Side-chain edits to a minibinder against a Copia-like domain protein

The target is a retrotransposon Copia-like N-terminal domain-containing protein from Cannabaceae, possibly just one domain of it: MSSSVSDPQAPAMAPATQAPPVSTPVAGSWNPFSNSLSSSLTVKLDRVNFLSWKSQVVPTVIGHDLDEILFTGVPPPKTLLNGNSNPEYLQWRRKDQLLLSWLRSSMSESVLASVANYDSSFSVWRALEQKCSILFPNQ

The starting design is a minibinder of 73 residues: SKFSSEYLRKLRKIIKQDFEQFVKKYGSNPKKYRKLVRYYRRMIDEIEKDNAENKDFKKLKKMFERLVKKYRQ

Modelled complex:
């Protein structure tokens, strides 16, 4: 039962870099809203419909408990206090990548190109909010 | 921003459908319900800034207030 040998197990963060970009390993738990996604999004995001697209996205993420991921982007710690990888972080990362994939699939090609360099749902969401701020000025 | 009446009518239909579907699925969860209501209120308040006198905005706001009242736990 003994102790860890060393830092080699700490780099379980390598699995974080190997997070499945296109698929989930557990269908039921990892894809609880696939039917909701297809039925609740009737338009692809373009420059002129951000508000209606957003009004369909947000109830879906709240219902599936993805709103903290989308709106804050704050993961659990990557490693546990004992130095081992944190399974909660791995699960969080998988949900984030599923949400990111769903957001991307709901975008027109031109919008997708403008946010292609962002690799988390939070960063894409924040970029979309900033790019569409003309529609929703803070003042 | 000012929005066209056609866009506001479309938005009203989308919000109504999505709110009712949400309540059907999650209506007994007060935390999720309050999060959604707060989100839509914030959206409607932002639209109001430039659209308060538009008849279709008034219908949107009135429809939302009726939904909140109808489904209040």
């Amino acid at each position: 039962m003994s102790s860890s040998v060393s830092d080699p197990q700490a780099p379980a963060m390598a699995p974080a870099t190997q997070a499945p970009p296109v698929s989930t390993p557990v269908a039921g738990s990892w894809n609880p809203f696939s039917n909701s996604l297809s039925s609740s999004l009737t338009v692809k995001l373009d420059r002129v419909n951000f508000l209606s697209w957003k009004s369909q996205v947000v109830p879906t993420v709240i219902g599936h408990d993805l709103d903290e991921i989308l709106f804050t982007g704050v993961p659990p710690p990557k490693t546990l206090l004992n130095g081992n990888s944190n399974p909660e972080y791995l699960q969080w990362r998988r949900k984030d990548q599923l949400l990111l994939s769903w957001l991307r699939s709901s975008m027109s090609e031109s919008v997708l190109a403008s946010v292609a360099n962002y690799d988390s749902s939070f960063s894409v969401w924040r970029a979309l909010e900033q790019k569409c701020s003309i529609l929703f000025p803070n003042q | 921003s000012k929005f066209s009446s056609e866009y506001l009518r479309k938005l009203r239909k989308i919000i109504k459908q999505d709110f009712e579907q949400f309540v059907k699925k999650y209506g007994s969860n007060p935390k999720k319900y309050r999060k959604l209501v707060r989100y839509y209120r914030r959206m409607i308040d932002e639209i109001e800034k430039d659209n308060a006198e538009n008849k279709d905005f008034k219908k949107l706001k009135k429809m939302f207030e009726r939904l909140v009242k109808k489904y209040r736990q």

The site is mostly helical. It runs from the target's Leu51, past Ser55 and a nonpolar stretch of Val58, Pro59 and Ile62, to the acidic Asp65 and Asp67. The binder meets it mainly with its first and second helices. All structures and changes in binding described here are computed, not measured. Each trial starts from the best design so far and is compared with it.

Trial 1. What happens when the binder takes Phe22Leu and Tyr40His together?

Prediction: Predicted affinity decreases sharply, and both edits are dropped. Phe22, in the first helix, rests against the target's Pro59 and Ile62, while Tyr40, in the second, hydrogen-bonds to the backbone of the target's Ser55. The variant cannot be placed reliably on the target. Shorter side chains may fail to reach these partners, but neither edit can be blamed alone.

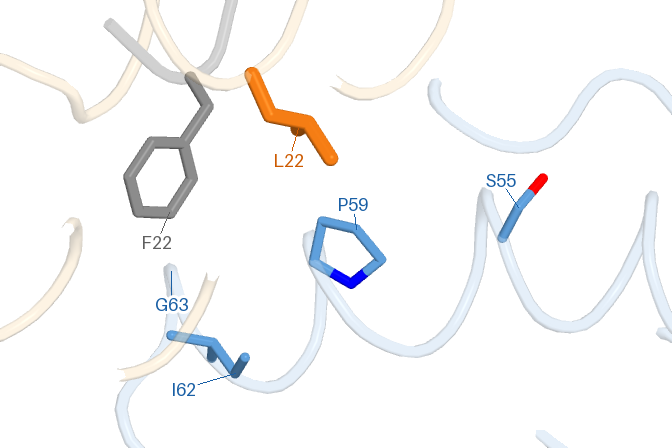
Phe22Leu is shown with the old side chain in gray, the new one in orange, and target residues Ser55, Pro59, Ile62 and Gly63 in blue. In every panel, a dashed line is a polar contact in that particular model; the description keeps to bonds found in a majority of the models.

Trial 2. How does the binder fare with Tyr7His and Lys49Arg?

Prediction: It is predicted to bind worse, so the starting design stays. Tyr7, in the first helix, touches the target's Leu51 and hydrogen-bonds to its Ser52 backbone. Histidine trades these for contact with the target's Gln139. Binder position 49, in the second helix, has no lasting contact either way, making Tyr7His the likelier cause.

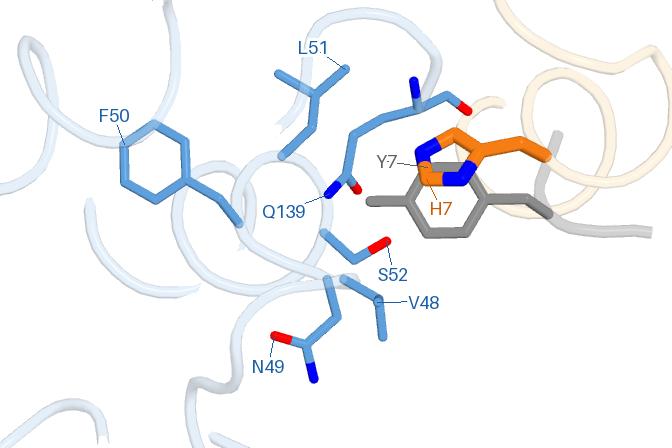
Tyr7His is shown with target residues including Leu51, Ser52 and Gln139.

Trial 3. What does Ser1Ala do at the binder's N-terminus?

Prediction: Predicted affinity is about the same, and the edit is not kept. Ser1 sits in a loop and only grazes the target's Ile134, so little seems lost when alanine gives up that contact.

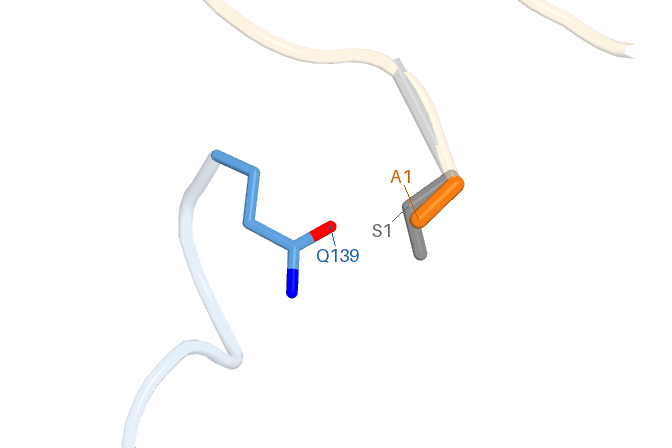
Ser1Ala is shown with the target's Gln139, the old binder overlaid on the new pose.

Trial 4. What follows from Leu36Phe in the second helix?

Prediction: Predicted affinity decreases, and leucine stays. Leu36 lies against the target's Pro59 and Ile62, whereas phenylalanine keeps only Pro59. Both side chains are hydrophobic, so the branched shape probably fits this patch better than a flat ring.

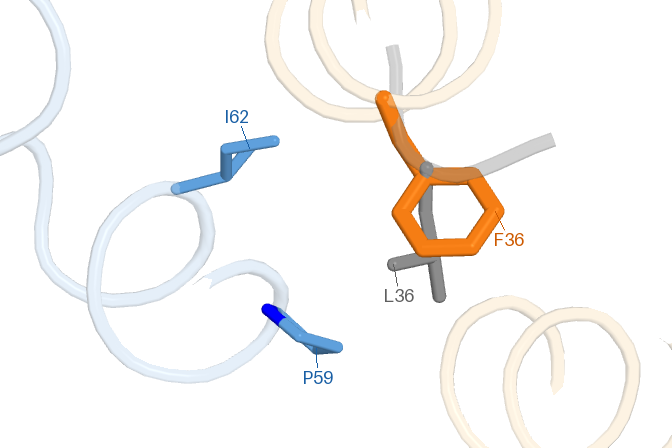
Leu36Phe is shown with the target's Pro59 and Ile62.

Trial 5. How does Lys32Glu, in the same helix, affect binding?

Prediction: The variant is predicted to bind far worse and is discarded. Lys32 touches the target's Ile62 and Gly63, hydrogen-bonds to the Gly63 backbone and forms a salt bridge with its Asp65. With glutamate, no dependable pose emerges. A carboxylate cannot donate that hydrogen bond and would probably be repelled by the aspartate.

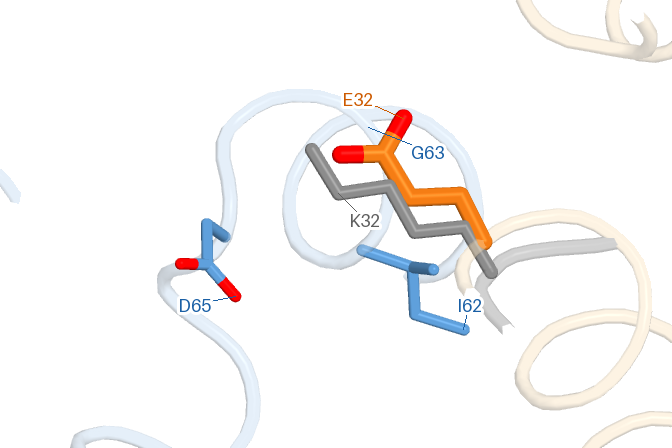
Lys32Glu is shown with the target's Ile62, Gly63 and Asp65.

Trial 6. What does Lys35Pro do, one helical turn along?

Prediction: There is a large decrease in predicted affinity, so lysine stays. Lys35 leans on the target's Ile62 and pairs with its negatively charged Asp67. The proline variant's placement is uncertain. Proline removes the charge and lacks the backbone hydrogen that a helix uses, so it may also distort the binder.

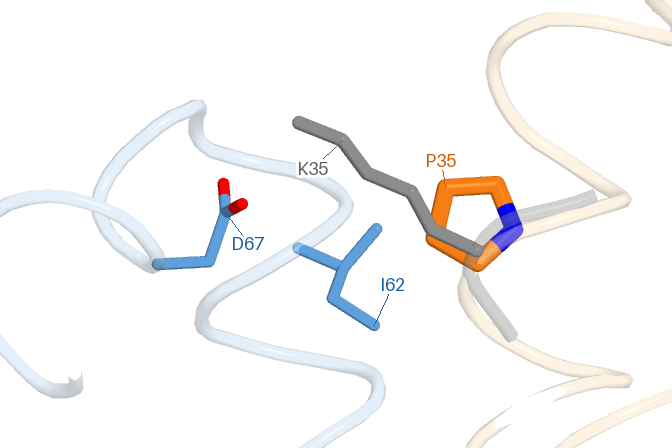
Lys35Pro is shown with the target's Ile62 and Asp67, the variant overlaid on the earlier design's pose.

Trial 7. What comes of pairing Phe22Tyr with Tyr26Asn in the first helix?

Prediction: This design is predicted to bind much worse, and neither edit is kept. The original rings cover the target's Pro59, Ile62 and Gly63, and the variant finds no convincing position. Adding a hydroxyl beside nonpolar surface could be costly, as could removing a ring, and the trial does not separate them.

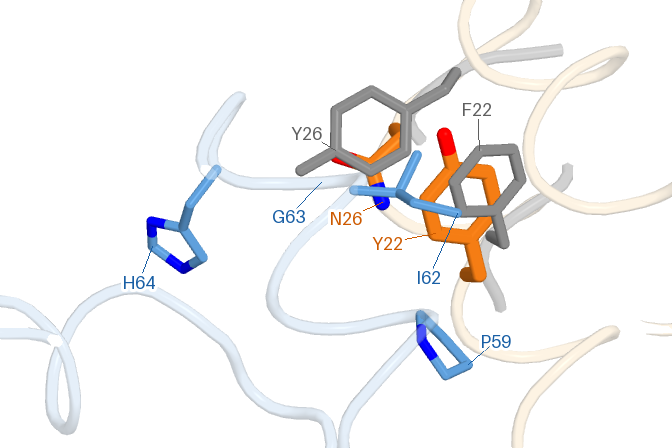
Phe22Tyr and Tyr26Asn are shown with the target's Pro59, Ile62, Gly63 and His64.

Trial 8. What is the effect of Met43Glu in the second helix?

Prediction: Predicted affinity increases, making this the best design so far. Methionine touches the target's Leu51, while glutamate instead forms a salt bridge with its Lys54. The new charge also lies near the target's Glu129, but the attraction apparently outweighs that repulsion and the lost hydrophobic contact.

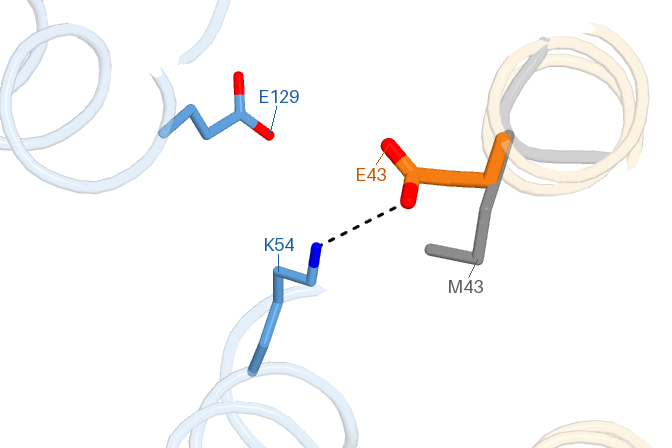
Met43Glu is shown with the target's Lys54 and Glu129, the old binder overlaid on the new pose.

Trial 9. With Glu43 carried forward, what does Tyr26His do?

Prediction: Predicted affinity decreases greatly, and tyrosine stays. Either ring sits against the target's Gly63, and the binder's Ile14 even gains contact with the target's Ser55. The contacts do not explain the loss.

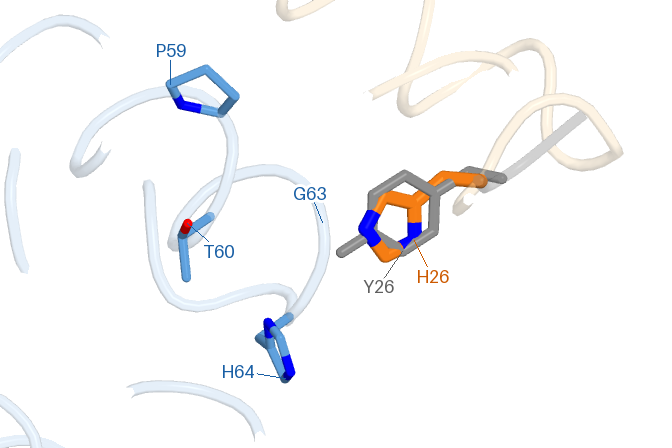
Tyr26His is shown with the target's Pro59, Thr60, Gly63 and His64.

Trial 10. How does the design respond to Lys25Tyr in the first helix?

Prediction: It is predicted to bind far worse, and the edit is dropped. Lys25 just brushes the target's Ser40, and tyrosine makes no persistent contact. So small a change at the interface leaves the result unexplained.

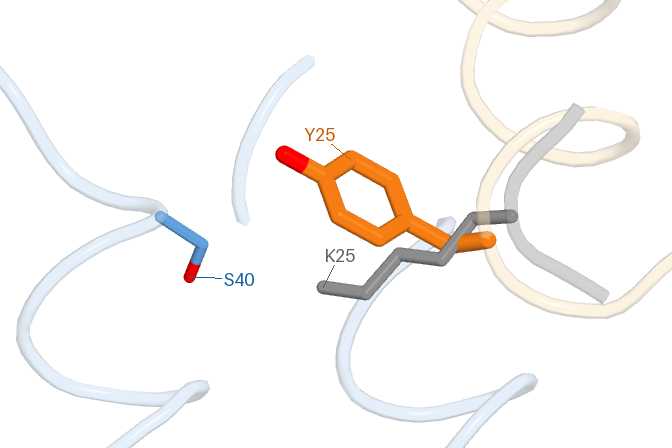
Lys25Tyr is shown with the target's Ser40.

Trial 11. What happens with Tyr39Met in the second helix?

Prediction: Predicted affinity decreases steeply, so Tyr39 remains. Its ring spans the target's Val58 and Phe71, while methionine reaches only Val58. The binder's Lys35 also loses its packing against the target's Asp67. New contacts from binder Ile14 to target Gln56 and binder Tyr40 to target Pro59 do not appear to compensate. A broad ring probably covers this nonpolar surface better than a thin, flexible chain.

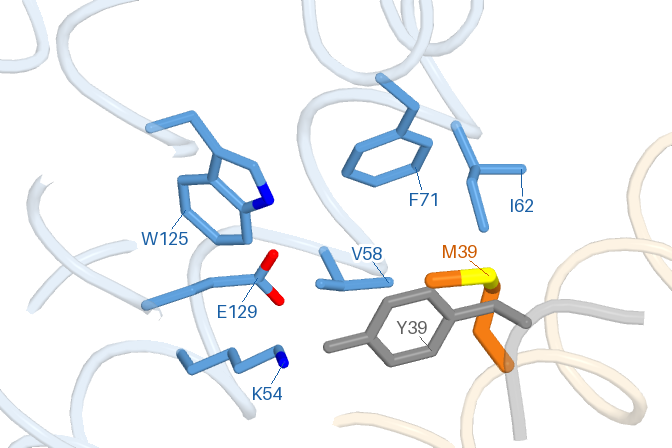
Tyr39Met is shown with target residues including Lys54, Val58, Phe71 and Glu129.

Trial 12. What if Phe22Tyr is combined with Tyr26Phe?

Prediction: The pair is predicted to bind much worse and is not kept. In effect, a hydroxyl moves from one binder ring to the other. Tyr22 holds the target's Pro59 but loses its Ile62, while Phe26 still meets the target's Gly63. The lost packing is a plausible cause, though the missing hydroxyl at position 26 may also matter.

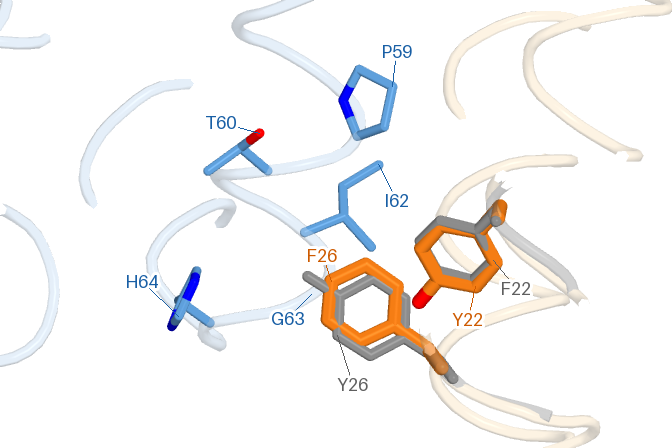
Phe22Tyr and Tyr26Phe are shown with target residues including Pro59, Ile62, Gly63 and His64.

Trial 13. How do Phe22Tyr and Lys32Arg fare together?

Prediction: A large decrease in predicted affinity leaves the best design so far unchanged. Beforehand, Phe22 covers the target's Pro59 and Ile62, and Lys32 engages its Gly63 and Asp65. Afterward, the pose is too uncertain to read. Arginine preserves the positive charge, so suspicion falls more on Phe22Tyr.

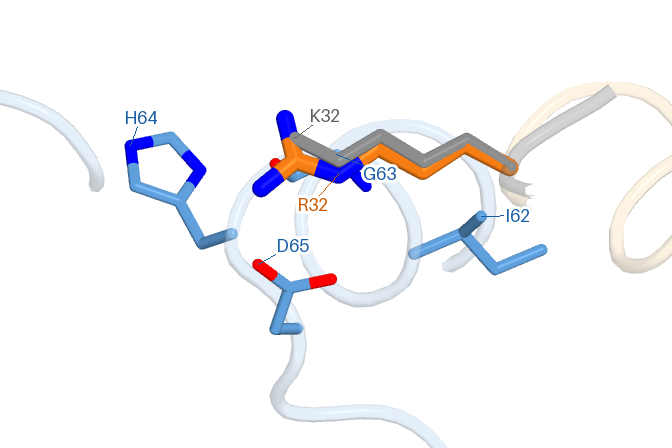
Lys32Arg is shown with the target's Ile62, Gly63, His64 and Asp65, the variant overlaid on the earlier design's pose.

Trial 14. What follows from Ile14Tyr in the first helix and Lys35Arg in the second?

Prediction: The design is predicted to bind better, and both edits are carried forward. Ile14 touches only the target's Leu51, whereas tyrosine also extends over its Ser52 and Ser55. Arg35 keeps the salt bridge to the target's Asp67, adds one to Asp65, and hydrogen-bonds to the Ile62 backbone in place of packing there. Arginine's wide, charged tip is well suited to such a cluster of acceptors. Elsewhere, the target's Glu129 gains a hydrogen bond from binder Tyr39 and is no longer close to binder Glu43. Either edit, or both, could account for the gain.

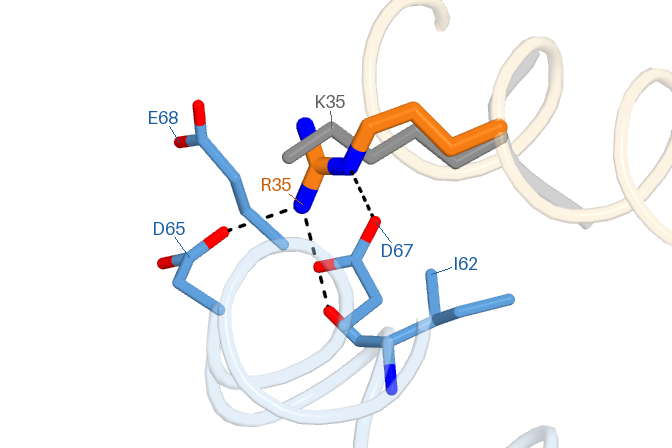
Lys35Arg is shown with the target's Ile62, Asp65, Asp67 and Glu68.

Trial 15. What do Asp18Ser and Gln21Asp do in the first helix?

Prediction: Predicted affinity increases, and this becomes the best design so far. Ser18 keeps aspartate's contacts with the target's Ser55 and Pro59 and adds a hydrogen bond to the Ser55 backbone. Asp21 skims the target's Pro59, where glutamine has no stable contact. Binder Tyr26 also gains a hydrogen bond to target His64, and binder Tyr40 settles against target Val58. Serine's ability to donate a hydrogen bond may be what helps, but the edits are not tested apart.

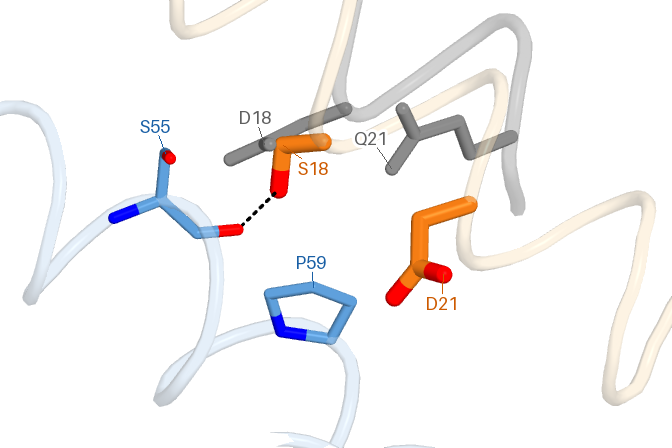
Asp18Ser and Gln21Asp are shown with the target's Ser55 and Pro59.

Trial 16. What is the effect of Tyr7Phe with Glu43Phe?

Prediction: The variant is predicted to bind worse and is set aside. Phe7 keeps the target's Leu51 but loses its Gln139. Phe43 exchanges the salt bridge for packing against the target's Leu51, Lys54 and Ser55. The binder shifts, and although its Phe3, Tyr14 and Tyr40 find new contacts, Tyr14 leaves the target's Leu51 and Ser55, and Ser18 loses its hydrogen bond. The added hydrophobic contact seems not to repay these losses.

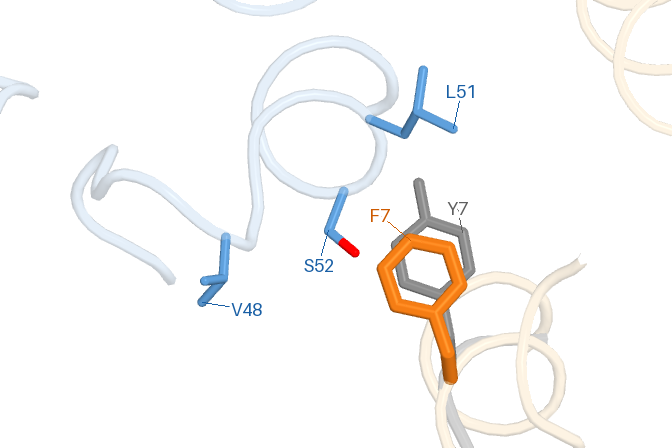
Tyr7Phe is shown with the target's Val48, Leu51 and Ser52, the old binder overlaid on the new pose.

Trial 17. What does Lys32Arg do on its own?

Prediction: Predicted affinity is essentially unchanged, so lysine stays. Arginine reproduces the packing and backbone hydrogen bond at the target's Gly63 and the salt bridge to its Asp65. This supports Phe22Tyr as the problem in trial 13, although the surrounding design now differs.

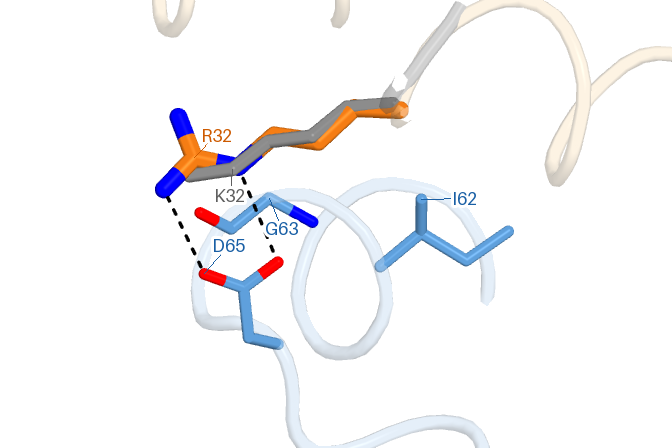
Lys32Arg is shown with the target's Ile62, Gly63 and Asp65.

Trial 18. How does Ser18Tyr affect binding?

Prediction: The design is predicted to bind far worse, and serine is retained. Tyrosine leaves the target's Ser55 and Pro59 to touch and hydrogen-bond with its Gln56. The pose moves, breaking hydrogen bonds from binder Tyr26 to target His64 and from binder Tyr39 to target Lys54 and Glu129. The ring is probably too bulky for a space that accommodates serine or aspartate.

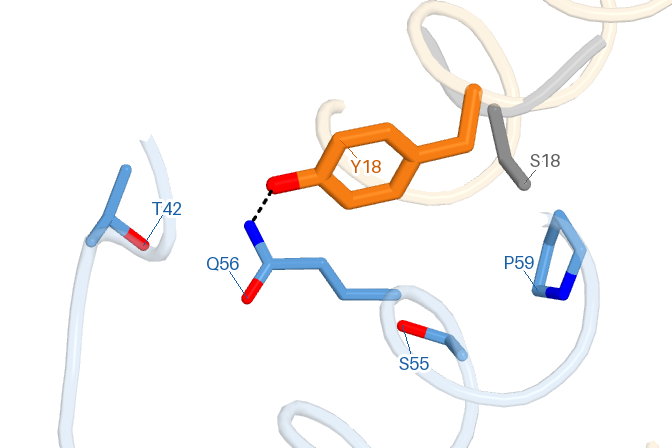
Ser18Tyr is shown with the target's Thr42, Ser55, Gln56 and Pro59, the old binder overlaid on the new pose.

The best design overall comes from trial 15 and carries Ile14Tyr, Asp18Ser, Gln21Asp, Lys35Arg and Met43Glu. It is predicted to bind far better than the starting design, and its interface is modelled with confidence.

Its sequence is: SKFSSEYLRKLRKYIKQSFEDFVKKYGSNPKKYRRLVRYYRREIDEIEKDNAENKDFKKLKKMFERLVKKYRQ

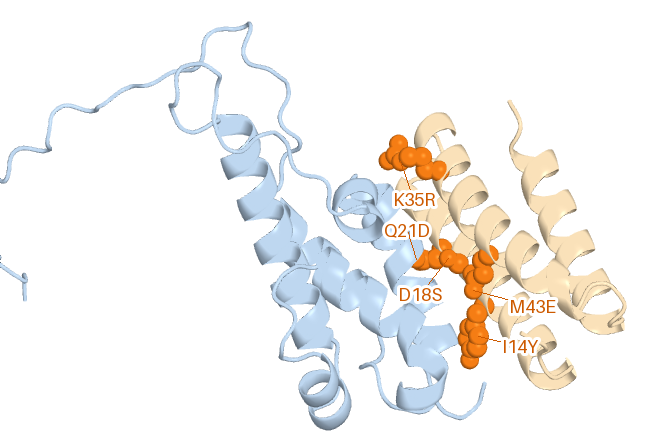
The final complex is shown with the target in pale blue, the binder in pale orange, and side chains that differ from the start as orange spheres.

Against this target, the predictions favor a nonpolar center flanked by complementary charges. At the center, binder Phe22 and Leu36 cover the target's Pro59 and Ile62. On one side, lysine or arginine at binder position 32 and arginine at 35 meet the target's Asp65, Asp67 and nearby backbone. On the other, binder Glu43 pairs with the target's Lys54, the only gain traced to a single edit.

The predictions also favor tyrosines around this center: binder Tyr7 and Tyr14 at the target's Leu51, Tyr26 at its Gly63 and His64, and Tyr39 and Tyr40 at its Val58, with Tyr39 also reaching its Phe71, Lys54 and Glu129. Binder position 18 appears to suit a small hydrogen-bond donor facing the target's Ser55. On the binder, the predictions argue against negative charge at 32, proline at 35, large rings at 18 or 36, tyrosine at 25, and replacing Tyr26 or Tyr39. On the less direct evidence of paired edits, they also favor leaving Tyr7, Phe22, Tyr40 and Glu43 as they are.